# Editing a minibinder against a peptidase C39-like protein

The target is a peptidase C39-like domain-containing protein from Oscillospiraceae.

Target sequence: MLEKPNYKFNKNMPIPDRFINGQALGMVSQLRYGLFPMSYNGCEIIAVYNYMRLHGVKTNMADLALEIYPKGSVLMGLFGSNPYMLRHYFQKRGMSEHGITDYESFKREFPKAGSAIISFWTKRPLLSSLHTVAVESMENGGVRVYNYSNSRPDPRELSGFDDFVKKSSHFIIGYIK

Starting binder sequence: DIYRALGKFSKEMVKKDVFSALSDAGVSEEEAERLAERLAKLSKKDSPELRELVEKVKRKMMS

Co-folded model of the target and the binder:
């Protein structure tokens, strides 16, 4: 229902050709996704954009929002994002990325892949705060996290996933090649 | 307010979207349908029962 009006608006937005950090900042924050601006529910779209950029695949935020919205947004965004829909996104594109829901298994496999998209709780489960980010391995063994903060324009470099996931129970799903 | 906005959705849309999200999260088809039906039935009026169900459903969508 909102797909065509949102796409028409989004395709004309001048989004810089770079990694997106800070979904509440700049022109990216004004893109439309369901009933809300990208700043509220857009982390999954931004994670796909950043992930594809890590792999040298050119994408467009307007096209991504259009493609992901039908399964990625729950009740036009009222119930937030569906973190499990990226299985369908990768599958439809014939990509090998698969979802891992066990946190320790994800951490064990991540070094081989070198990059991933992960969804996790940012607070206690009762507070219902979900975040989805693209991540990449660093040569020093650390992890670079894109769009780590909604309001900061740079990625965050951390020593490992435990620095921001906090608990195994906060991990929802990770997508790796 | 989330609950007032929820009441503006058709019951059919609430059921469809909630079922799809629960199914993707690995909730059994039977339980996903039961929860989606129940939430759709309660969706038109804010109530303690609705609020409790919304929290339960949102937790299951991310488990």

All structures and outcomes here are computational predictions, judged at the binding interface rather than measured.

## M13F

What happens when phenylalanine replaces methionine in the binder's second helix?

Result: M13F scores below the starting design, which remains the current lead. Binder M13 rests against target M76, whereas the mutant cannot be placed reliably on the target. The rigid ring may fit these surroundings less easily than a flexible chain.

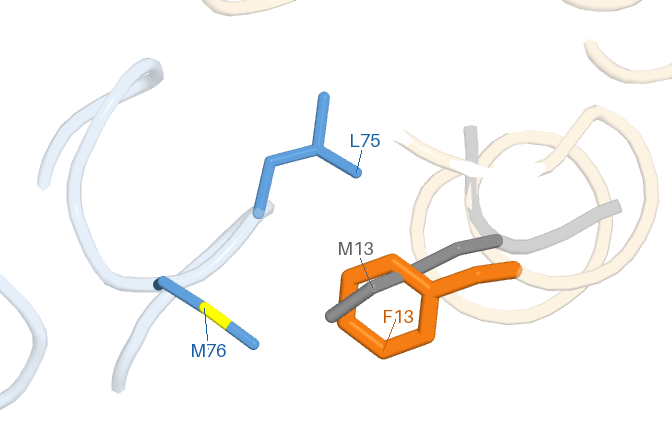
M13F near target L75 and M76, with the old side chain gray, the new one orange and target residues blue. Each close-up shows one of several predicted models, with close polar atoms joined by dashes; the text counts only contacts that most of the models share.

## E55D

Does shortening an acidic side chain in binder helix 4 matter?

Result: Predicted binding is essentially unchanged, and E55D is not kept. Binder E55 only grazes target L126, and aspartate finds no lasting partner, so little is lost. Elsewhere, binder V14 settles against target L75.

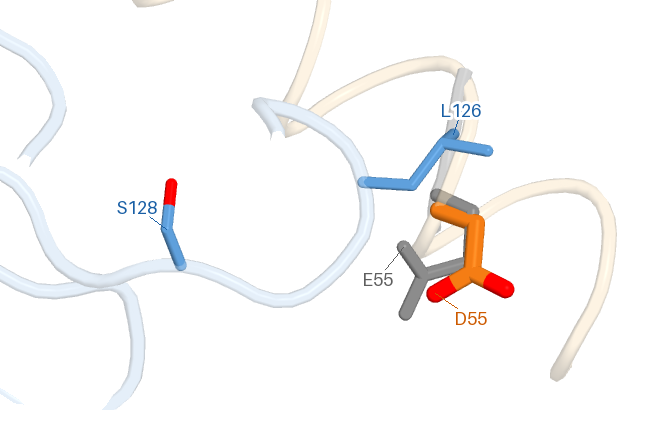
E55D beside target L126 and S128.

## S63G

How does the binder fare with glycine in place of its C-terminal serine?

Result: S63G scores above the starting design and becomes the current lead. The serine's backbone hydrogen bond to target Y84 gives way to a faint touch. These contacts do not explain the gain, though a more flexible chain end may help.

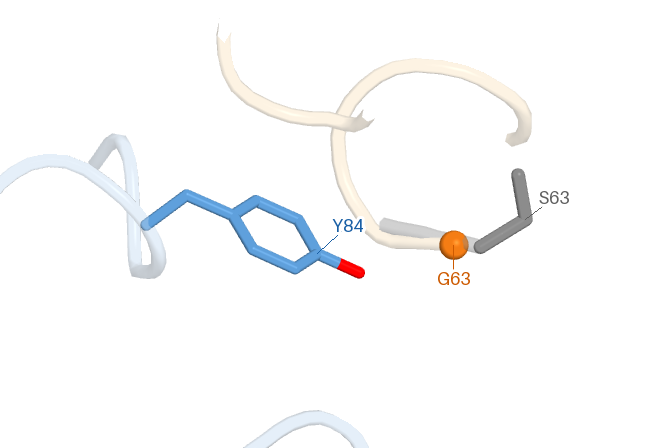
S63G beside target Y84.

## V14I, K58I, M61I and M62F

What follows from one hydrophobic edit in binder helix 2 and three in helix 4?

Result: Predicted binding is stronger, and all four edits enter the current lead. Where binder K58 merely brushes target F79, I58 nestles against F79, W121 and L127. Binder F62 keeps the methionine's contacts with target W121 and L130 and its backbone hydrogen bond to Y84, while adding N82 and P83. Both edits plausibly suit this largely nonpolar surface, but neither is isolated here.

Binder I14 remains marginal, and I61 trades the methionine's packing against target V74 and F79 for light contacts. Elsewhere, binder I2 reaches target Y40, binder F9 reaches target L35, and binder E55 forms a salt bridge with target R124. Binder L6 leaves target F79, and binder D24 loses its hydrogen bonds to target N82 and H88.

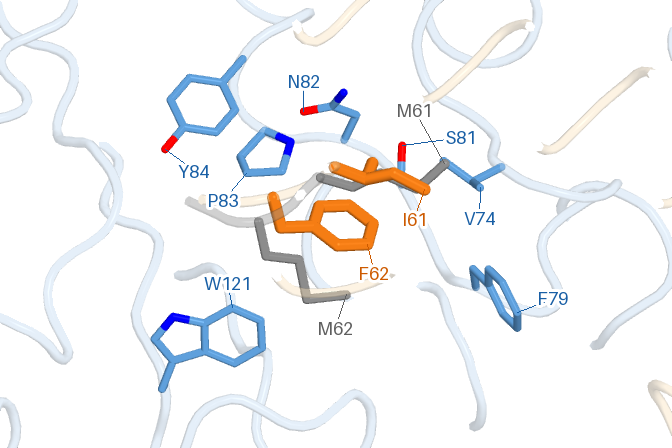
M62F and M61I among target V74, F79, N82, P83, Y84 and W121.

## F62W

What does a larger aromatic ring do at binder position 62?

Result: F62W scores far below the current lead and is dropped. Tryptophan retains target P83, L130 and the bond to Y84, and reaches I172, but loses N82 and W121. Binder I2, L39 and E55 also lose their respective contacts with target Y40, F79 and R124, suggesting that the extra bulk shifts the whole binder.

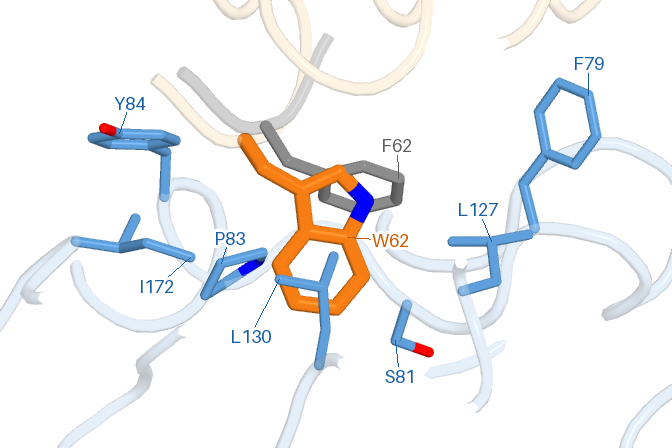
F62W among target F79, P83, Y84, L130 and I172.

## F9D, A21S, E55K and I61T

How do three polar replacements and a charge reversal, spread along the binder, play out?

Result: Predicted binding is much weaker, so none is kept. The mutant has no dependable docking arrangement. In the current lead, binder F9 lies against target L35, L75, M76 and L78, binder A21 meets target V74, and binder E55 pairs with target R124. Putting aspartate into the hydrophobic cluster is a likely cost, although the other edits may contribute.

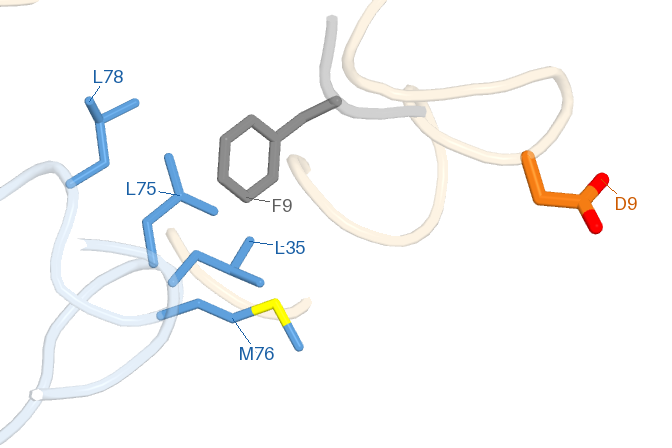
F9D laid onto the earlier design's pose, near target L35, L75, M76 and L78.

## I2V, F9Y, L39I and F62R

What if three conservative binder edits accompany an arginine in helix 4?

Result: This mutant falls far below the current lead and is set aside. Its position on the target is uncertain. All four original residues touch nonpolar target side chains, including L78 for binder I2 and F79 for binder L39. Arginine seems a poor match for target W121 and L130, but its effect cannot be separated from the rest.

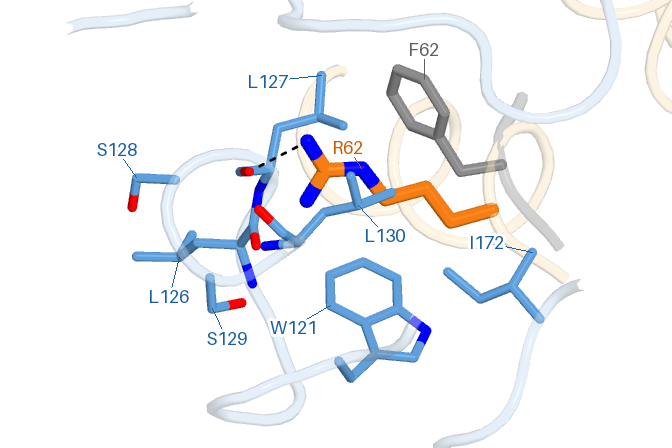
F62R near target W121, L127, L130 and I172.

## L42E

Does exchanging leucine for glutamate in binder helix 3 make a difference?

Result: L42E makes predicted binding much weaker, and leucine stays. Neither residue has a persistent contact with the target, so the interface offers no explanation. Leucine may support the binder's own fold in a way that a charged residue cannot.

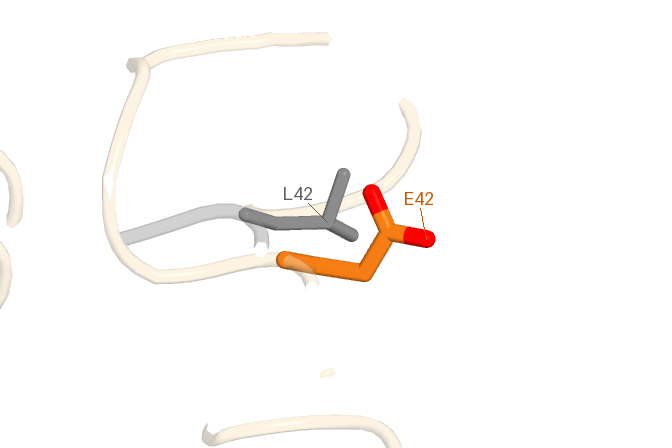
L42E, with no target residue close enough to draw.

## L39W

How does tryptophan compare with leucine at position 39 of the same helix?

Result: L39W scores far below the current lead and is discarded. Binder L39 leans on target F79, while the mutant yields no trustworthy complex. The bulky ring may crowd either that contact or the binder's neighbouring helices.

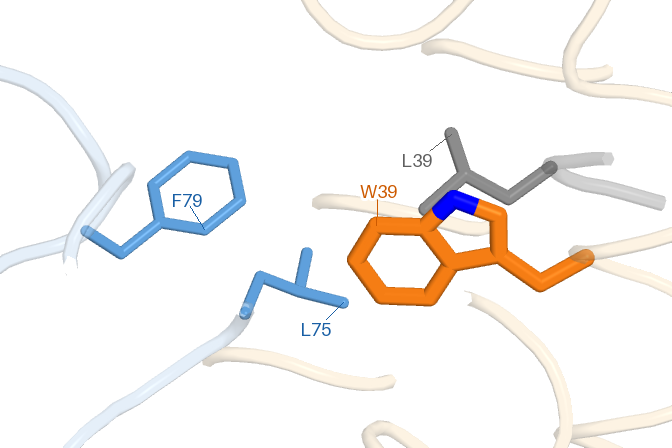
L39W near target L75 and F79.

## E55G

What comes of removing the side chain at binder position 55?

Result: Predicted binding is stronger, and E55G joins the current lead. The salt bridge to target R124 disappears with no steady contact in its place, while binder I14 now presses against target L75. A small adjustment of the binder may outweigh the lost charge pair, since salt bridges exposed to water often contribute little.

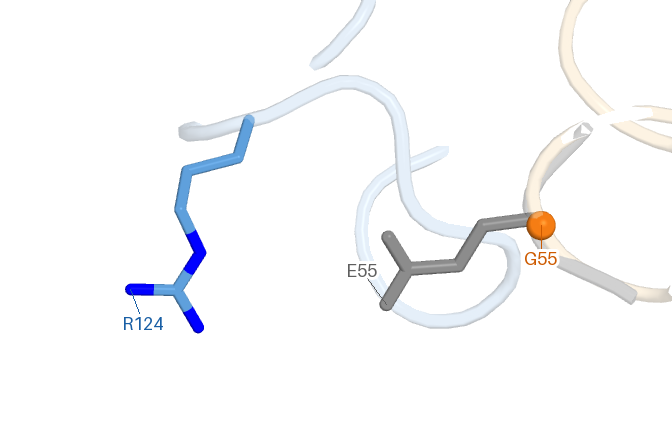
E55G beside target R124.

## D17E

What is the effect of lengthening an acidic side chain in binder helix 2?

Result: D17E lands far below the current lead, so aspartate stays. Both residues lie against target L75, and glutamate even adds a hydrogen bond to its backbone. The contacts leave this loss unexplained.

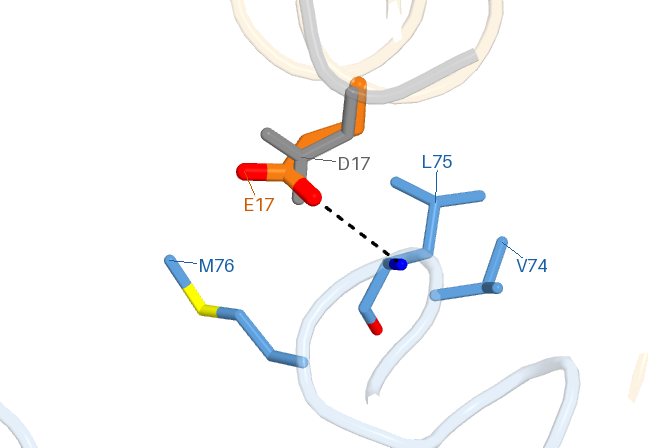
D17E near target V74, L75 and M76.

## F9Y, M13F and S20K

How does a tyrosine in the binder's first loop combine with two edits in helix 2?

Result: The mutant scores above the current lead and replaces it, carrying all three edits forward. Binder Y9 preserves the ring's contacts with target L35, L75, M76 and L78 and adds a hydrogen bond to the L75 backbone. Binder F13 covers target L75 as well as M76, while binder I14 eases away from L75. Binder K20 only skims target P70 and K71.

M13F alone weakens predicted binding in the starting design, so its effect may depend on its neighbours, or the other edits may offset it.

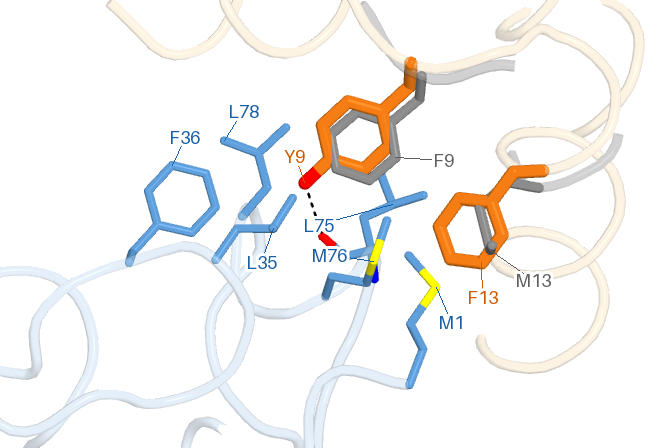
F9Y and M13F among target L35, F36, L75, M76 and L78.

## Y9W

What happens when that loop tyrosine becomes tryptophan?

Result: With Y9W, predicted binding is much weaker, and tyrosine is retained. Tryptophan touches the same hydrophobic target residues but lacks the hydrogen bond to the L75 backbone. Phenylalanine also lacks that bond in earlier leads, so ring size and shape may matter too.

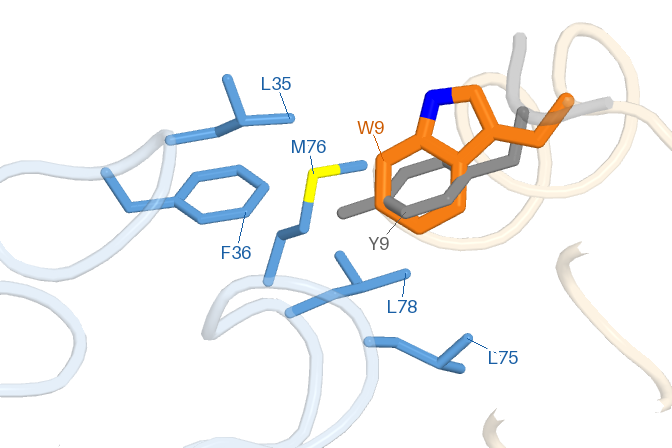
Y9W among target L35, F36, L75, M76 and L78.

## F13V, D17F, K20F and G63I

How does the binder respond to nonpolar replacements along helix 2 and at its C-terminus?

Result: It scores far below the current lead, and the edits are dropped. No convincing bound arrangement emerges. Valine offers less surface to target L75 and M76, and phenylalanine at binder position 17 has no polar side chain for the L75 backbone. Either could matter, as could the bulk at binder positions 20 and 63.

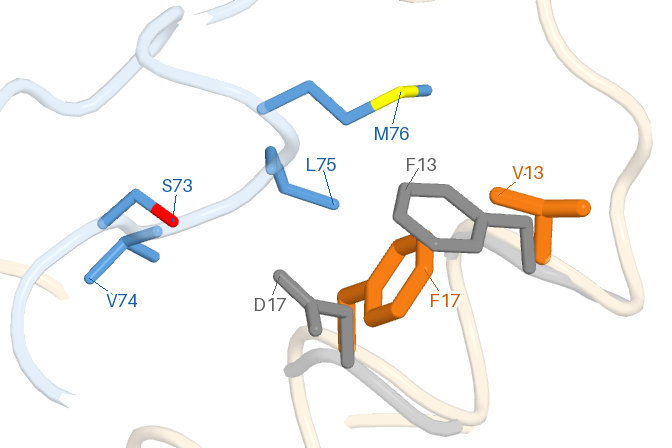
D17F and F13V laid onto the earlier design's pose, near target S73, V74, L75 and M76.

## I14V, D24N and G63S

What if binder positions 14 and 63 revert while an aspartate in helix 2 becomes asparagine?

Result: Predicted binding weakens sharply, leaving the current lead unchanged. The mutant cannot be docked with confidence. Before the edits, binder D24 sits against target M85, while binder I14 and G63 make only glancing contacts. This combination alone cannot show which edit is responsible.

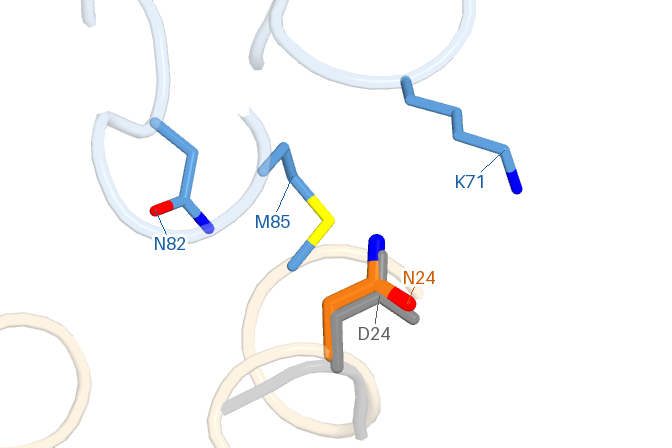
D24N laid onto the earlier design's pose, near target K71, N82 and M85.

## G63S

What does restoring the binder's terminal serine do by itself?

Result: G63S scores far below the current lead, and glycine stays. Glycine lightly touches target Y84 and W121, whereas the serine mutant has no reliable placement. This edit could therefore account for the preceding loss. The starting design does dock with serine, so the remodelled helix 4 may leave less room for it.

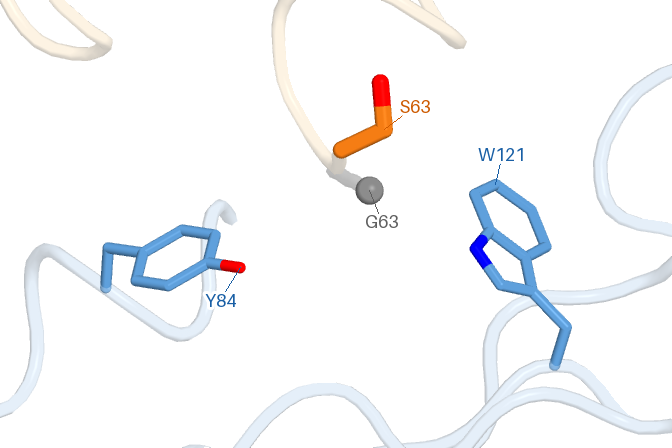
G63S near target Y84 and W121.

## I58T

How does threonine compare with isoleucine in binder helix 4?

Result: Much weaker binding is predicted for I58T, which is not kept. Threonine still meets target F79 and L127 but no longer reaches W121. Together with the marginal contact of the original lysine, this suggests that the site prefers a substantial, fully nonpolar side chain.

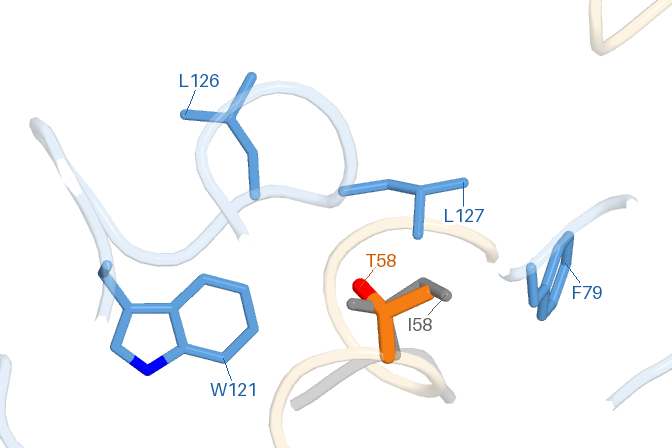
I58T among target F79, W121, L126 and L127.

## F62V

What does a small, branched side chain do at binder position 62?

Result: F62V ends up far below the current lead, so phenylalanine remains. The mutant's binding geometry is unresolved, but valine is probably too short to span target N82, P83, W121 and L130. With tryptophan also scoring poorly, the site appears selective for size and shape.

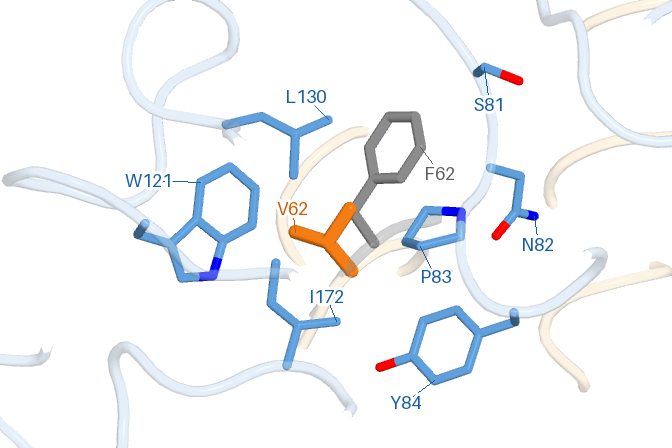
F62V laid onto the earlier design's pose, near target N82, P83, Y84, W121 and L130.

## A5L, L6F, K11D and G63S

What comes of enlarging two residues in binder helix 1, reversing a charge in helix 2 and ending on serine?

Result: Predicted binding is far weaker, and none of the edits is adopted. The mutant has no well-defined position on the target. Binder A5 and L6 both rest on target L78, where larger residues might crowd, while binder K11 has no regular target partner. Because G63S alone causes a large drop, the other edits cannot be judged.

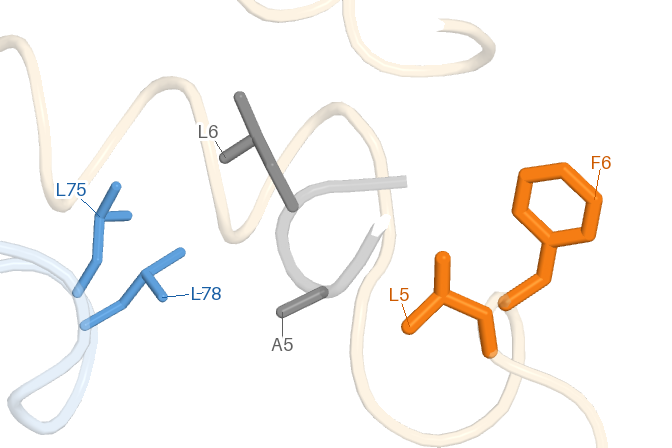
L6F and A5L laid onto the earlier design's pose, near target L75 and L78.

## The final design and what the target favors

The best design carries F9Y, M13F, V14I, S20K, E55G, K58I, M61I, M62F and S63G. It scores far above the start, and its interface is predicted with confidence.

Final sequence: DIYRALGKYSKEFIKKDVFKALSDAGVSEEEAERLAERLAKLSKKDSPELRELVGKVIRKIFG

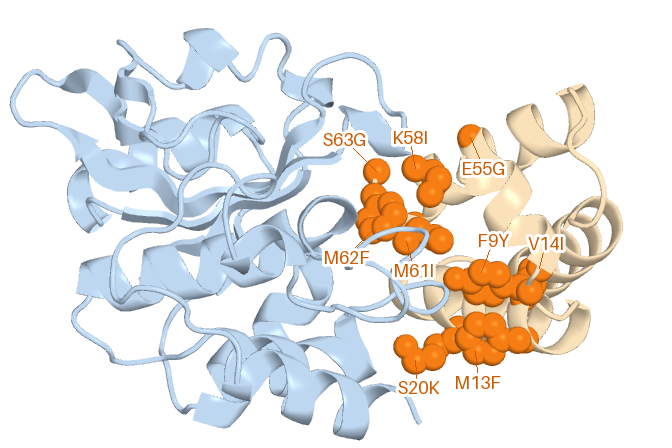
The final complex, with the target pale blue, the binder pale orange and side chains that differ from the start as orange spheres.

The predictions favor a binder that fits two largely hydrophobic target patches. At the first, formed by L35, V74, L75, M76 and L78, binder Y9 and F13 supply aromatic rings, supported by nonpolar I2, A5, L6, V18 and A21. Binder Y9 and D17 also hydrogen bond to the target's L75 backbone.

The second patch includes target F79, P83, W121, L127 and L130. Here the predictions favor isoleucine at binder position 58 and phenylalanine at 62, whose backbone bonds to target Y84, followed by glycine at 63. Binder V54 and R59 add packing against target F79 and P125, respectively, while a salt bridge to target R124 appears dispensable.

On the binder, the predictions argue against tryptophan at 9, 39 or 62, threonine at 58, valine at 62, serine at 63, and glutamate at 17 or 42. They favor side chains matched closely in size to each site, with polar groups placed where they can meet the target's backbone.